# Fitting a nanobody to a fungal chromo domain

A surface that mixes aromatic rings with acidic side chains poses a chemical problem: a binder has to cover the rings while leaving each nearby charge with either water or a polar partner. The site considered here, on a chromo (chromatin organization modifier) domain-containing protein from Hirsutella rhossiliensis, is such a surface, and the binder is a nanobody. All structures and outcomes described here are model predictions rather than experimental findings.

Target sequence: MQGEKLWAIEAILDSKRTKQKGFQYHILWRGFDLEQATWEPLQNVVNAHIAIRDFEKHSKNKPRPTKQEVQNARLQAQQDVEESEAME

Starting nanobody: QVQLVESGGGLVQTGGSLRLSCAASGRILSTFPFGWFRQAPGKEREFVSSIRWSDGITFYANSVKGRFTISRDNAKNTVYLQMNSLKAEDTAVYYCAASKNVPAPIGSVEEVDYWGQGTQVTVSS

Structure prediction before any mutation:
Amino acid sequence: MQGEKLWAIEAILDSKRTKQKGFQYHILWRGFDLEQATWEPLQNVVNAHIAIRDFEKHSKNKPRPTKQEVQNARLQAQQDVEESEAME
Amino acid sequence: QVQLVESGGGLVQTGGSLRLSCAASGRILSTFPFGWFRQAPGKEREFVSSIRWSDGITFYANSVKGRFTISRDNAKNTVYLQMNSLKAEDTAVYYCAASKNVPAPIGSVEEVDYWGQGTQVTVSS
């Protein structure tokens, strides 16, 4: 997976946690302007390590995912990949 | 194993409208992002629009924002591109595209795993 496609994330702009959707990152997509940025659940971006590191370096007062949230997101991301591969 | 078949292309006058369809067959997943690209004579294939199948979020190239609308019909495994206010610059072969990698939108040709054969759109004055 990682050697097959480039991550298309230009930057993480923001983060938040809500009761309904849990932890999310605000994602600027490569090649798209700010009005097309989206709020993404953690499982969609959990592997964007460079973008996450850069955001955390510059955003000391913003929420970060808990260890449990990261673990749950990795399991969900793995399940999404397995579903995609099984249907090929 | 995924086949994409475009239709709806043709000749239209400037200011007119066309609706393109892309029927997907084979092992199509609701998780596959879909998009449209186009290639004008003498130019590189360029991004037009994409839709994330899982949640329906749409993306547009700046040159088509406000004029083109991408949509989907999950029951028919079909993606549509409604093209309004057509200009001569929109003349191109339009290609349906799909990618296996769900988290990111399709924004460039490098992200595409499956291509259709294309449908010609010609906008005349």

Numbering runs sequentially along each chain, without an antibody scheme. Residues belong to the binder unless marked as the target's.

At the start, F47 in the framework, F59 in the CDR2 loop, and A104 and P105 in CDR3 cover the aromatic patch of target W29 and F32. Around it, R52 forms a salt bridge with target E40, and K65 pairs with target D33 and E35. In CDR1, R27 hydrogen-bonds to the backbone of target A86, M87 and E88, at the C-terminus. Each trial alters the working design, meaning the best one so far, and is compared with it.

## Trial 1: K100R

K100 in CDR3 lies against target E88 and forms a salt bridge with it. Replacing it with arginine leaves predicted binding unchanged, so lysine stays. R100 keeps the bridge and adds a hydrogen bond to the backbone of target S84, while R27 loses its bond to target A86. Either positive side chain seems to suit this acidic end.

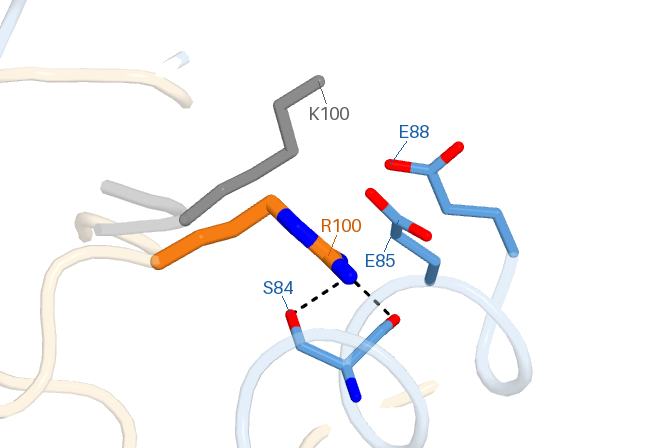
K100R, with the old side chain in gray, the new one in orange, and target S84, E85 and E88 in blue. Dashes in these pictures mark polar contacts in a single prediction; only those that persist from model to model count as bonds in the text.

## Trial 2: L29M/Y114S

L29 in CDR1 rests on target S84 and M87, whereas Y114 in CDR3 has no lasting target contact. The pair ranks level with the working design and is not kept. M29 holds only target M87, and S114 remains unengaged. Methionine probably preserves enough of leucine's hydrophobic character.

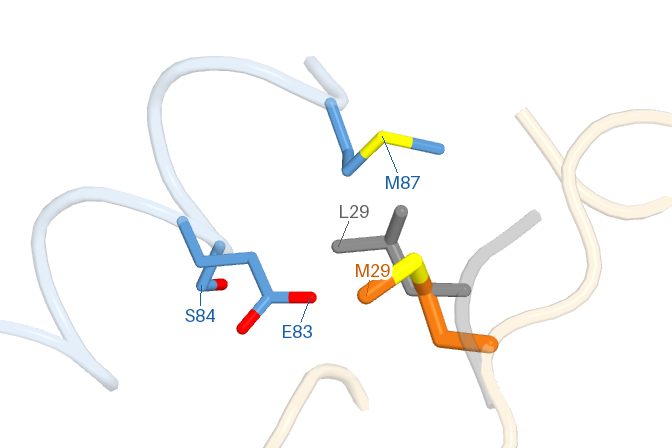
L29M beside target E83, S84 and M87.

## Trial 3: A104S/E111T

In CDR3, A104 sits against target W29, and E111 grazes target K5 and A8. These mutations are predicted to be tolerated, with no gain to carry forward. S104, similar in size to alanine, still meets the tryptophan, while T111 has no regular partner. R27 loses its bonds to target M87 and E88, which suggests that they contribute little.

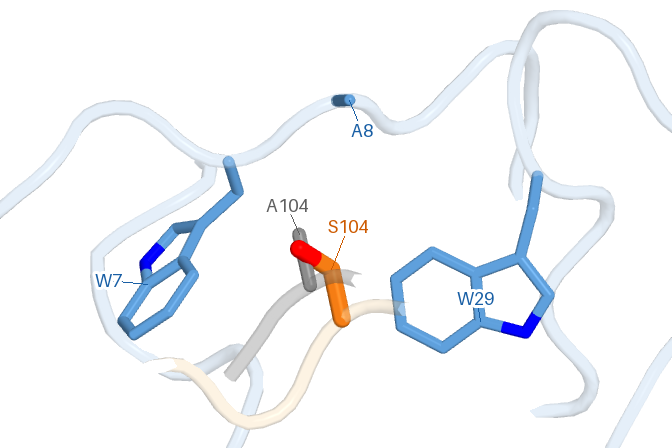
A104S with target W7, A8 and W29.

## Trial 4: V112A/D113F

Neither V112 nor D113, late in CDR3, consistently reaches the target. Shrinking one and exchanging the other's charge for a ring leaves the ranking about the same, and the working design stands. Neither new residue engages the target. Elsewhere N101 meets target S84 and P103 meets target W7, while R27 loses its bonds to the target backbone, so the loops seem to shift without net benefit.

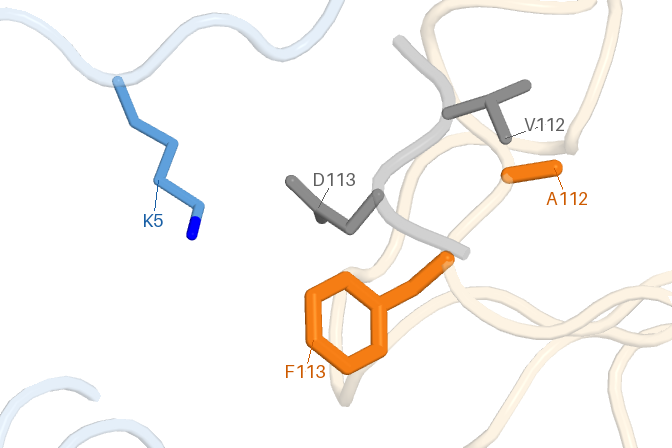
V112A/D113F shown with target K5.

## Trial 5: P103L/E111D

P103 in CDR3 leans on target N44, and E111 brushes target K5 and A8. With leucine and the shorter acid, the design ranks worse and is set aside. The model cannot place this variant reliably, so contacts offer no explanation. Leucine's branched bulk may fit poorly, but this trial cannot separate the mutations.

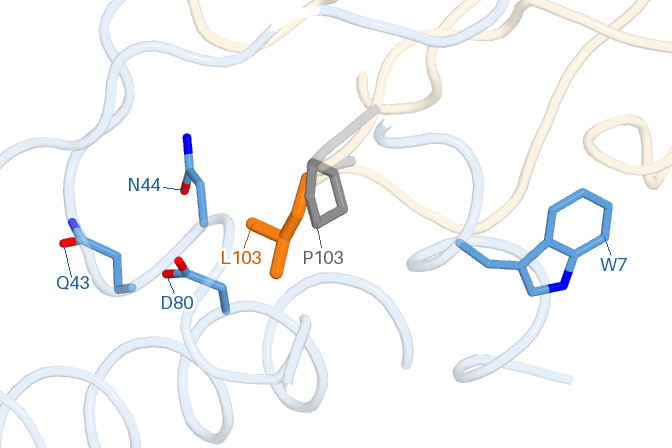
P103L among target W7, Q43, N44 and D80.

## Trial 6: F32Y

The binder's F32, in CDR1, has no stable partner on the target, and tyrosine adds a hydroxyl to its ring. Predicted binding is unchanged, and phenylalanine remains. Y32 hydrogen-bonds to target E88 and P103 picks up target W7, while R27 releases target A86. An exposed hydrogen bond may gain little because it replaces bonds to water.

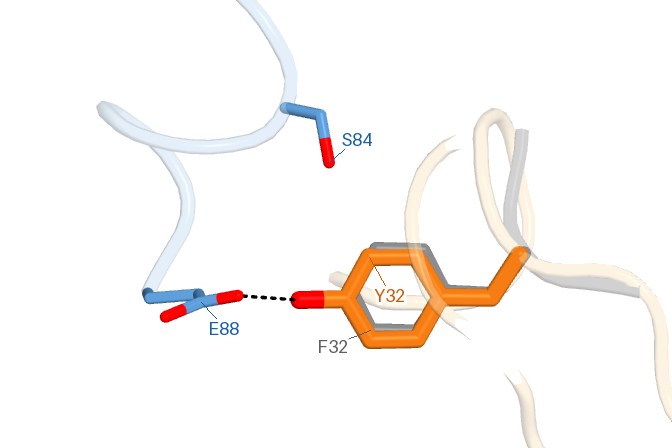
Binder mutation F32Y near target S84 and E88.

## Trial 7: N101L/A104S

Within CDR3, N101 contacts target K5 and A104 contacts target W29. The double mutant scores alongside the working design and does not replace it. L101 only skims target L6, S104 stays on the tryptophan, and R27 gives up its bonds to the target backbone. The contact with target K5 appears dispensable.

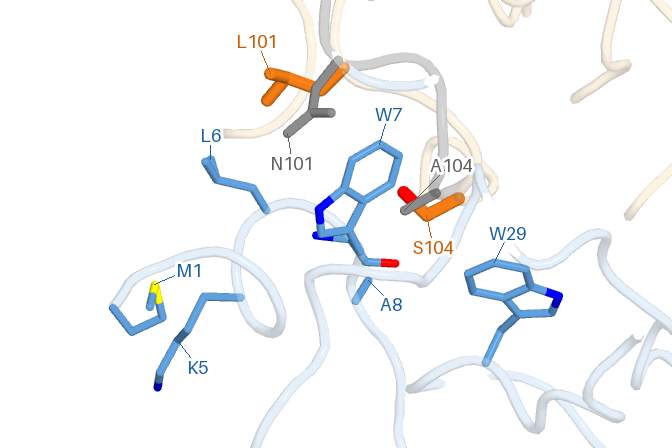
N101L/A104S with target M1, K5, L6, W7, A8 and W29.

## Trial 8: F32R/P103R

Arginines replace binder F32, which lacks a steady contact, and P103, which touches target N44. The modelled interaction is about as strong as before, and neither is adopted. R32 hydrogen-bonds to target S84. R103 lies along target N44, hydrogen-bonds to it and forms a salt bridge with target D80. These gains may be offset by the cost of ordering and desolvating long charged side chains, or by the accompanying loss of R27's hydrogen bonds.

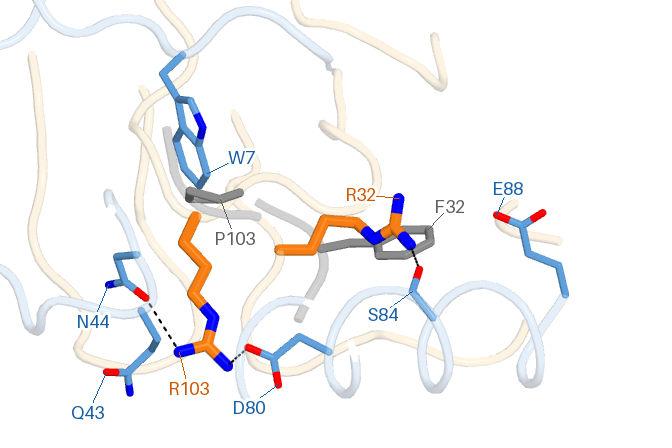
F32R/P103R with target W7, Q43, N44, D80, S84 and E88.

## Trial 9: R52Y

R52 in CDR2 pairs its positive charge with target E40. A tyrosine here scores far below the working design, which keeps arginine. No dependable arrangement of the complex emerges. The likely reason is that a neutral, rigid ring cannot replace the guanidinium group as a partner for the carboxylate.

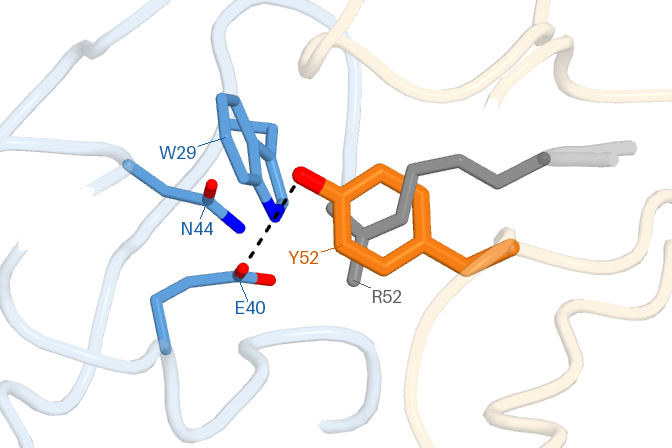
R52Y beside target W29, E40 and N44.

## Trial 10: N101L

N101, which lies against target K5, now becomes leucine on its own. The ranking hardly moves, and the mutation is left behind. L101 finds no lasting contact, and R27 again loses its hydrogen bonds to the target's C-terminus. As trial 7 suggests, the asparagine's polar amide seems unnecessary.

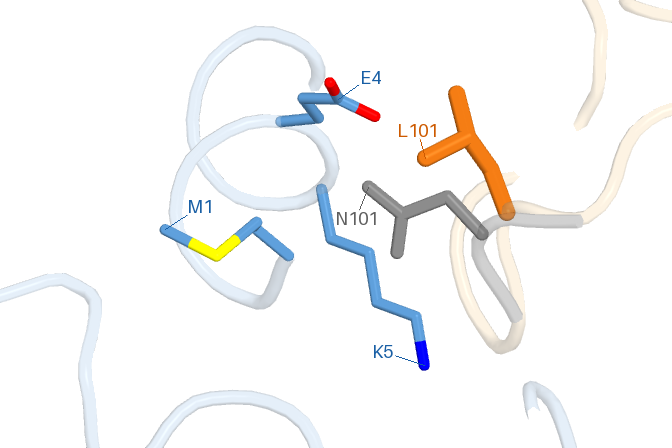
N101L near target M1, E4 and K5.

## Trial 11: F32S/K100H

This pair removes the unengaged ring of binder F32 and the lysine that bridges to target E88. It is predicted to be tolerated, though the working design stays as it is. Neither S32 nor H100 holds the target, and R27's bonds to target M87 and E88 disappear. The lost salt bridge may matter little because a chain's last residue is often mobile and well hydrated.

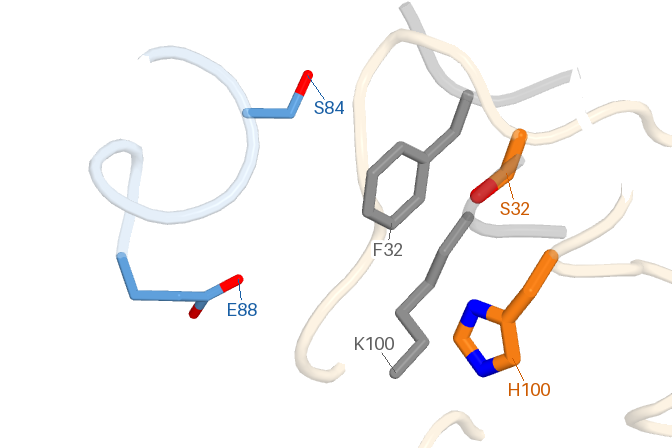
F32S/K100H with target S84 and E88.

## Trial 12: A104S/I106L

In CDR3, A104 rests on target W29, while I106 makes only glancing contact with target F32. Predicted binding is improved, and both mutations enter the working design.

Neither new side chain contacts the target consistently. Instead, P103 gains target W29 and E110 gains target W7, as R27 loses its bonds to the target backbone. A new hydroxyl and altered branching may reshape CDR3 so that its other residues fit better. A104S brings no gain in its earlier pairings, but without I106L alone, the credit belongs to the pair.

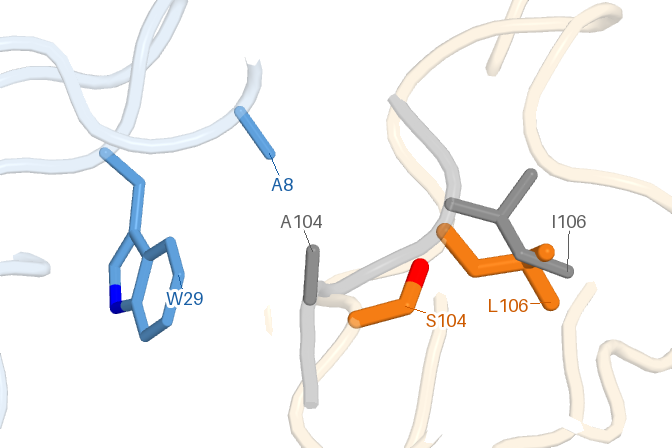
A104S/I106L beside target A8 and W29.

## Trial 13: P33E

P33 in CDR1 has no persistent target contact, and glutamate brings both charge and backbone freedom. The variant ranks about even with the working design, so proline stays. Binder E33 finds no partner either. Binder F32 gains target M87 and S104 gains target W29, while P103 loses target W29 and E110 loses target W7. These exchanges plausibly cancel.

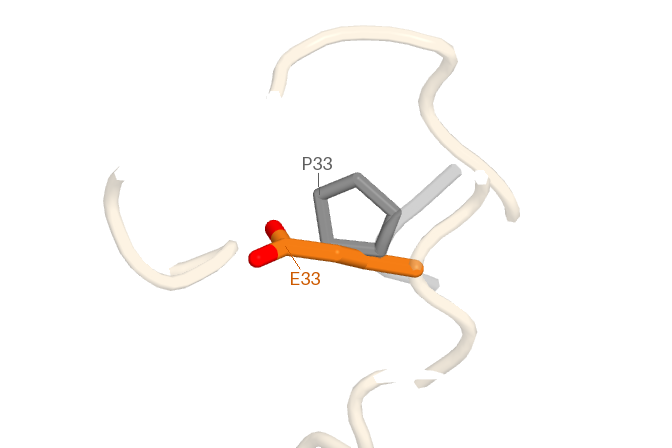
P33E, with no target residue close enough to be drawn.

## Trial 14: I57D

I57 in CDR2 presses against target T38. With aspartate in its place, the modelled interaction gets weaker, and isoleucine is retained. D57 scarcely reaches the threonine, F59 and P103 come away from target W29, and E110 leaves target W7. A short, charged side chain probably removes hydrophobic support for neighboring contacts, and this acidic surface may also repel it.

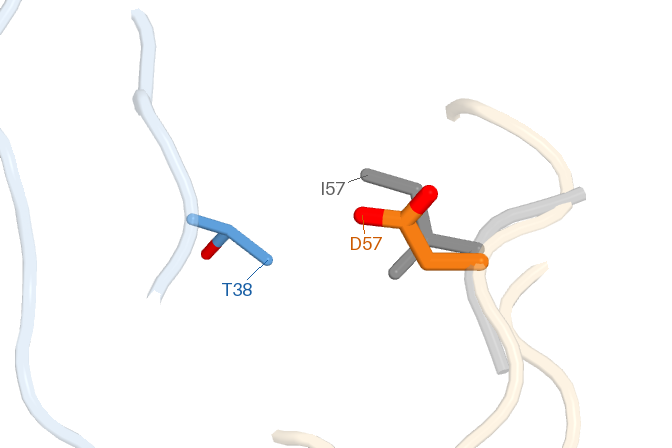
I57D next to target T38.

## Trial 15: R52N

R52, the salt-bridge partner of target E40, becomes a small polar residue. Predicted binding is sharply reduced, and the mutation is dropped. The model again yields no trustworthy placement. Asparagine and tyrosine differ greatly in size and both can hydrogen-bond, so their shared outcome points to a need for arginine's charge and reach.

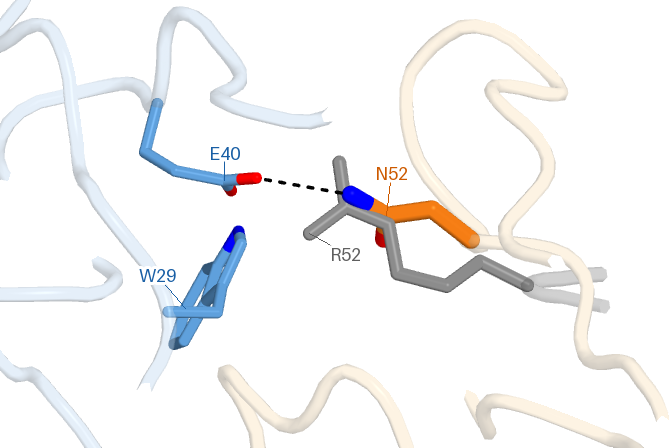
R52N with target W29 and E40.

## Trial 16: G107L

G107 in CDR3 lightly touches target F32. Leucine here is predicted to be damaging, and glycine stays. L107 does settle against that ring, but P103 loses target W29 and E110 loses target W7. Glycine's small size or backbone freedom may allow a loop shape that is worth more than the added hydrophobic contact.

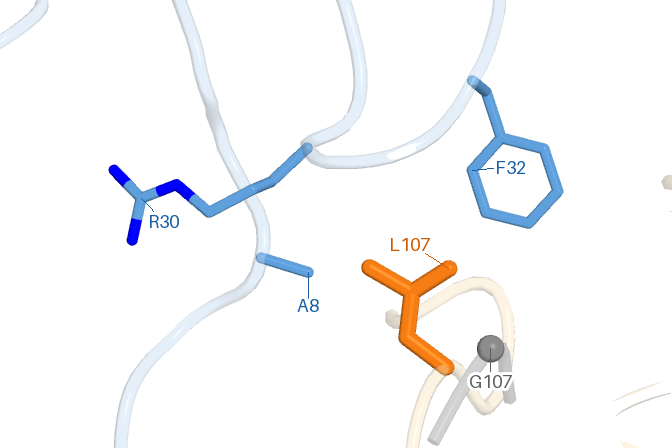
G107L near target A8, R30 and F32.

## Trial 17: P103A

In the working design, P103 lies against both target W29 and N44. The alanine variant scores above it and takes its place. A103 keeps only target N44, and no new contact accounts for the gain. Removing proline's ring may ease crowding or let the CDR3 backbone relax.

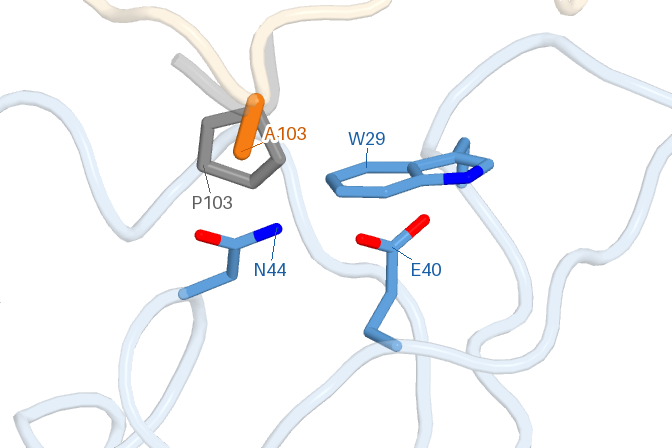
P103A among target W29, E40 and N44.

## Trial 18: A103L

A103, in contact with target N44, now grows to leucine. This design ranks far worse, so alanine remains. L103 still meets the same residue, and the contacts alone do not explain the drop. Together with trial 5, the result suggests that branched, nonpolar bulk fits badly here. Size cannot be the whole reason, since arginine is tolerated within the pair of trial 8, perhaps because it can bend toward polar partners.

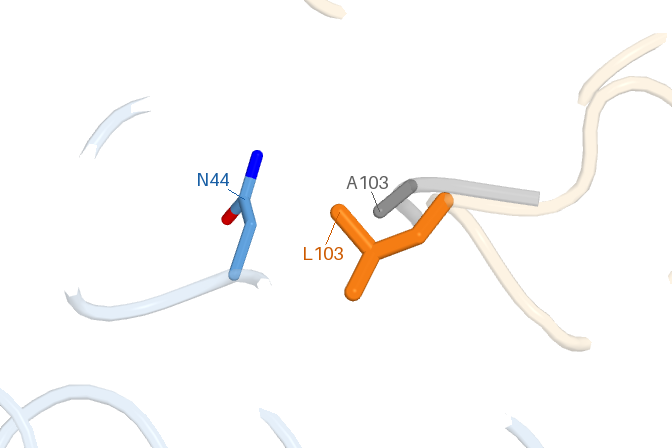
A103L beside target N44.

## Trial 19: P105Y

P105 in CDR3 nestles against target W29 and F32. Tyrosine is predicted to be severely damaging and is not kept. The complex has no reliable geometry from which to read new contacts. Proline's compact ring often sits well on aromatic faces and also restrains the backbone, and the much larger tyrosine probably disrupts one or both roles.

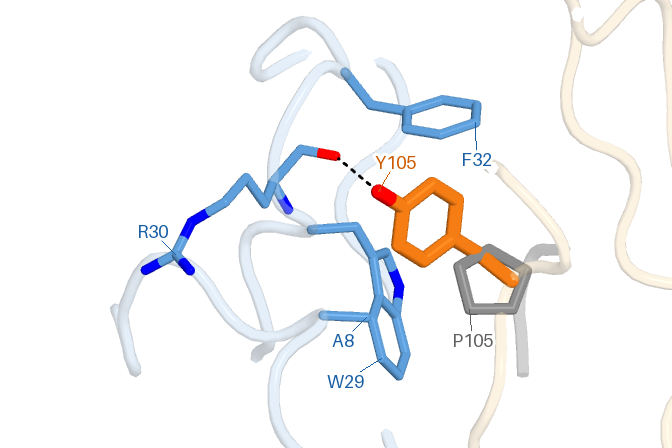
P105Y with target A8, W29, R30 and F32.

## The final design

The best design overall carries P103A/A104S/I106L, from trials 12 and 17. It ranks far better than the starting nanobody, and its interface is predicted with moderate confidence.

Final sequence: QVQLVESGGGLVQTGGSLRLSCAASGRILSTFPFGWFRQAPGKEREFVSSIRWSDGITFYANSVKGRFTISRDNAKNTVYLQMNSLKAEDTAVYYCAASKNVASPLGSVEEVDYWGQGTQVTVSS

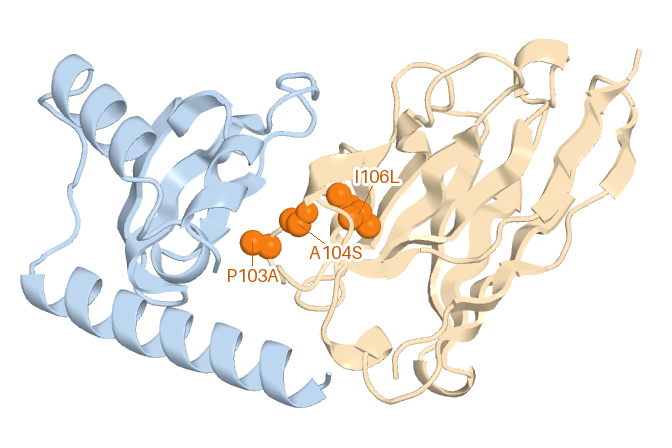
The whole final complex, with the target in pale blue, the binder in pale orange and the side chains that differ from the start as orange spheres.

## What this target wants from a binder

The predictions favor arginine at position 52 facing target E40, proline at 105 against target W29 and F32, and a hydrophobic residue such as isoleucine at 57 on target T38. F47 and F59 also cover the aromatic patch, while Y60, N62 and K65 make polar contacts with the target loop bearing D33, E35 and Q36, although no trial tests these positions.

In CDR3, the predictions favor alanine at 103 beside target N44, S104 together with L106, and glycine at 107, apparently for the loop's overall fit. Near the target's C-terminus, T31, binder F32 and K100 make contact in the final design, but positions 32 and 100 accept varied side chains, and extra hydrogen bonds there bring no predicted gain. The changes to avoid are neutral replacements for R52, aspartate at 57, leucine at 103 or 107, and a large aromatic ring at 105.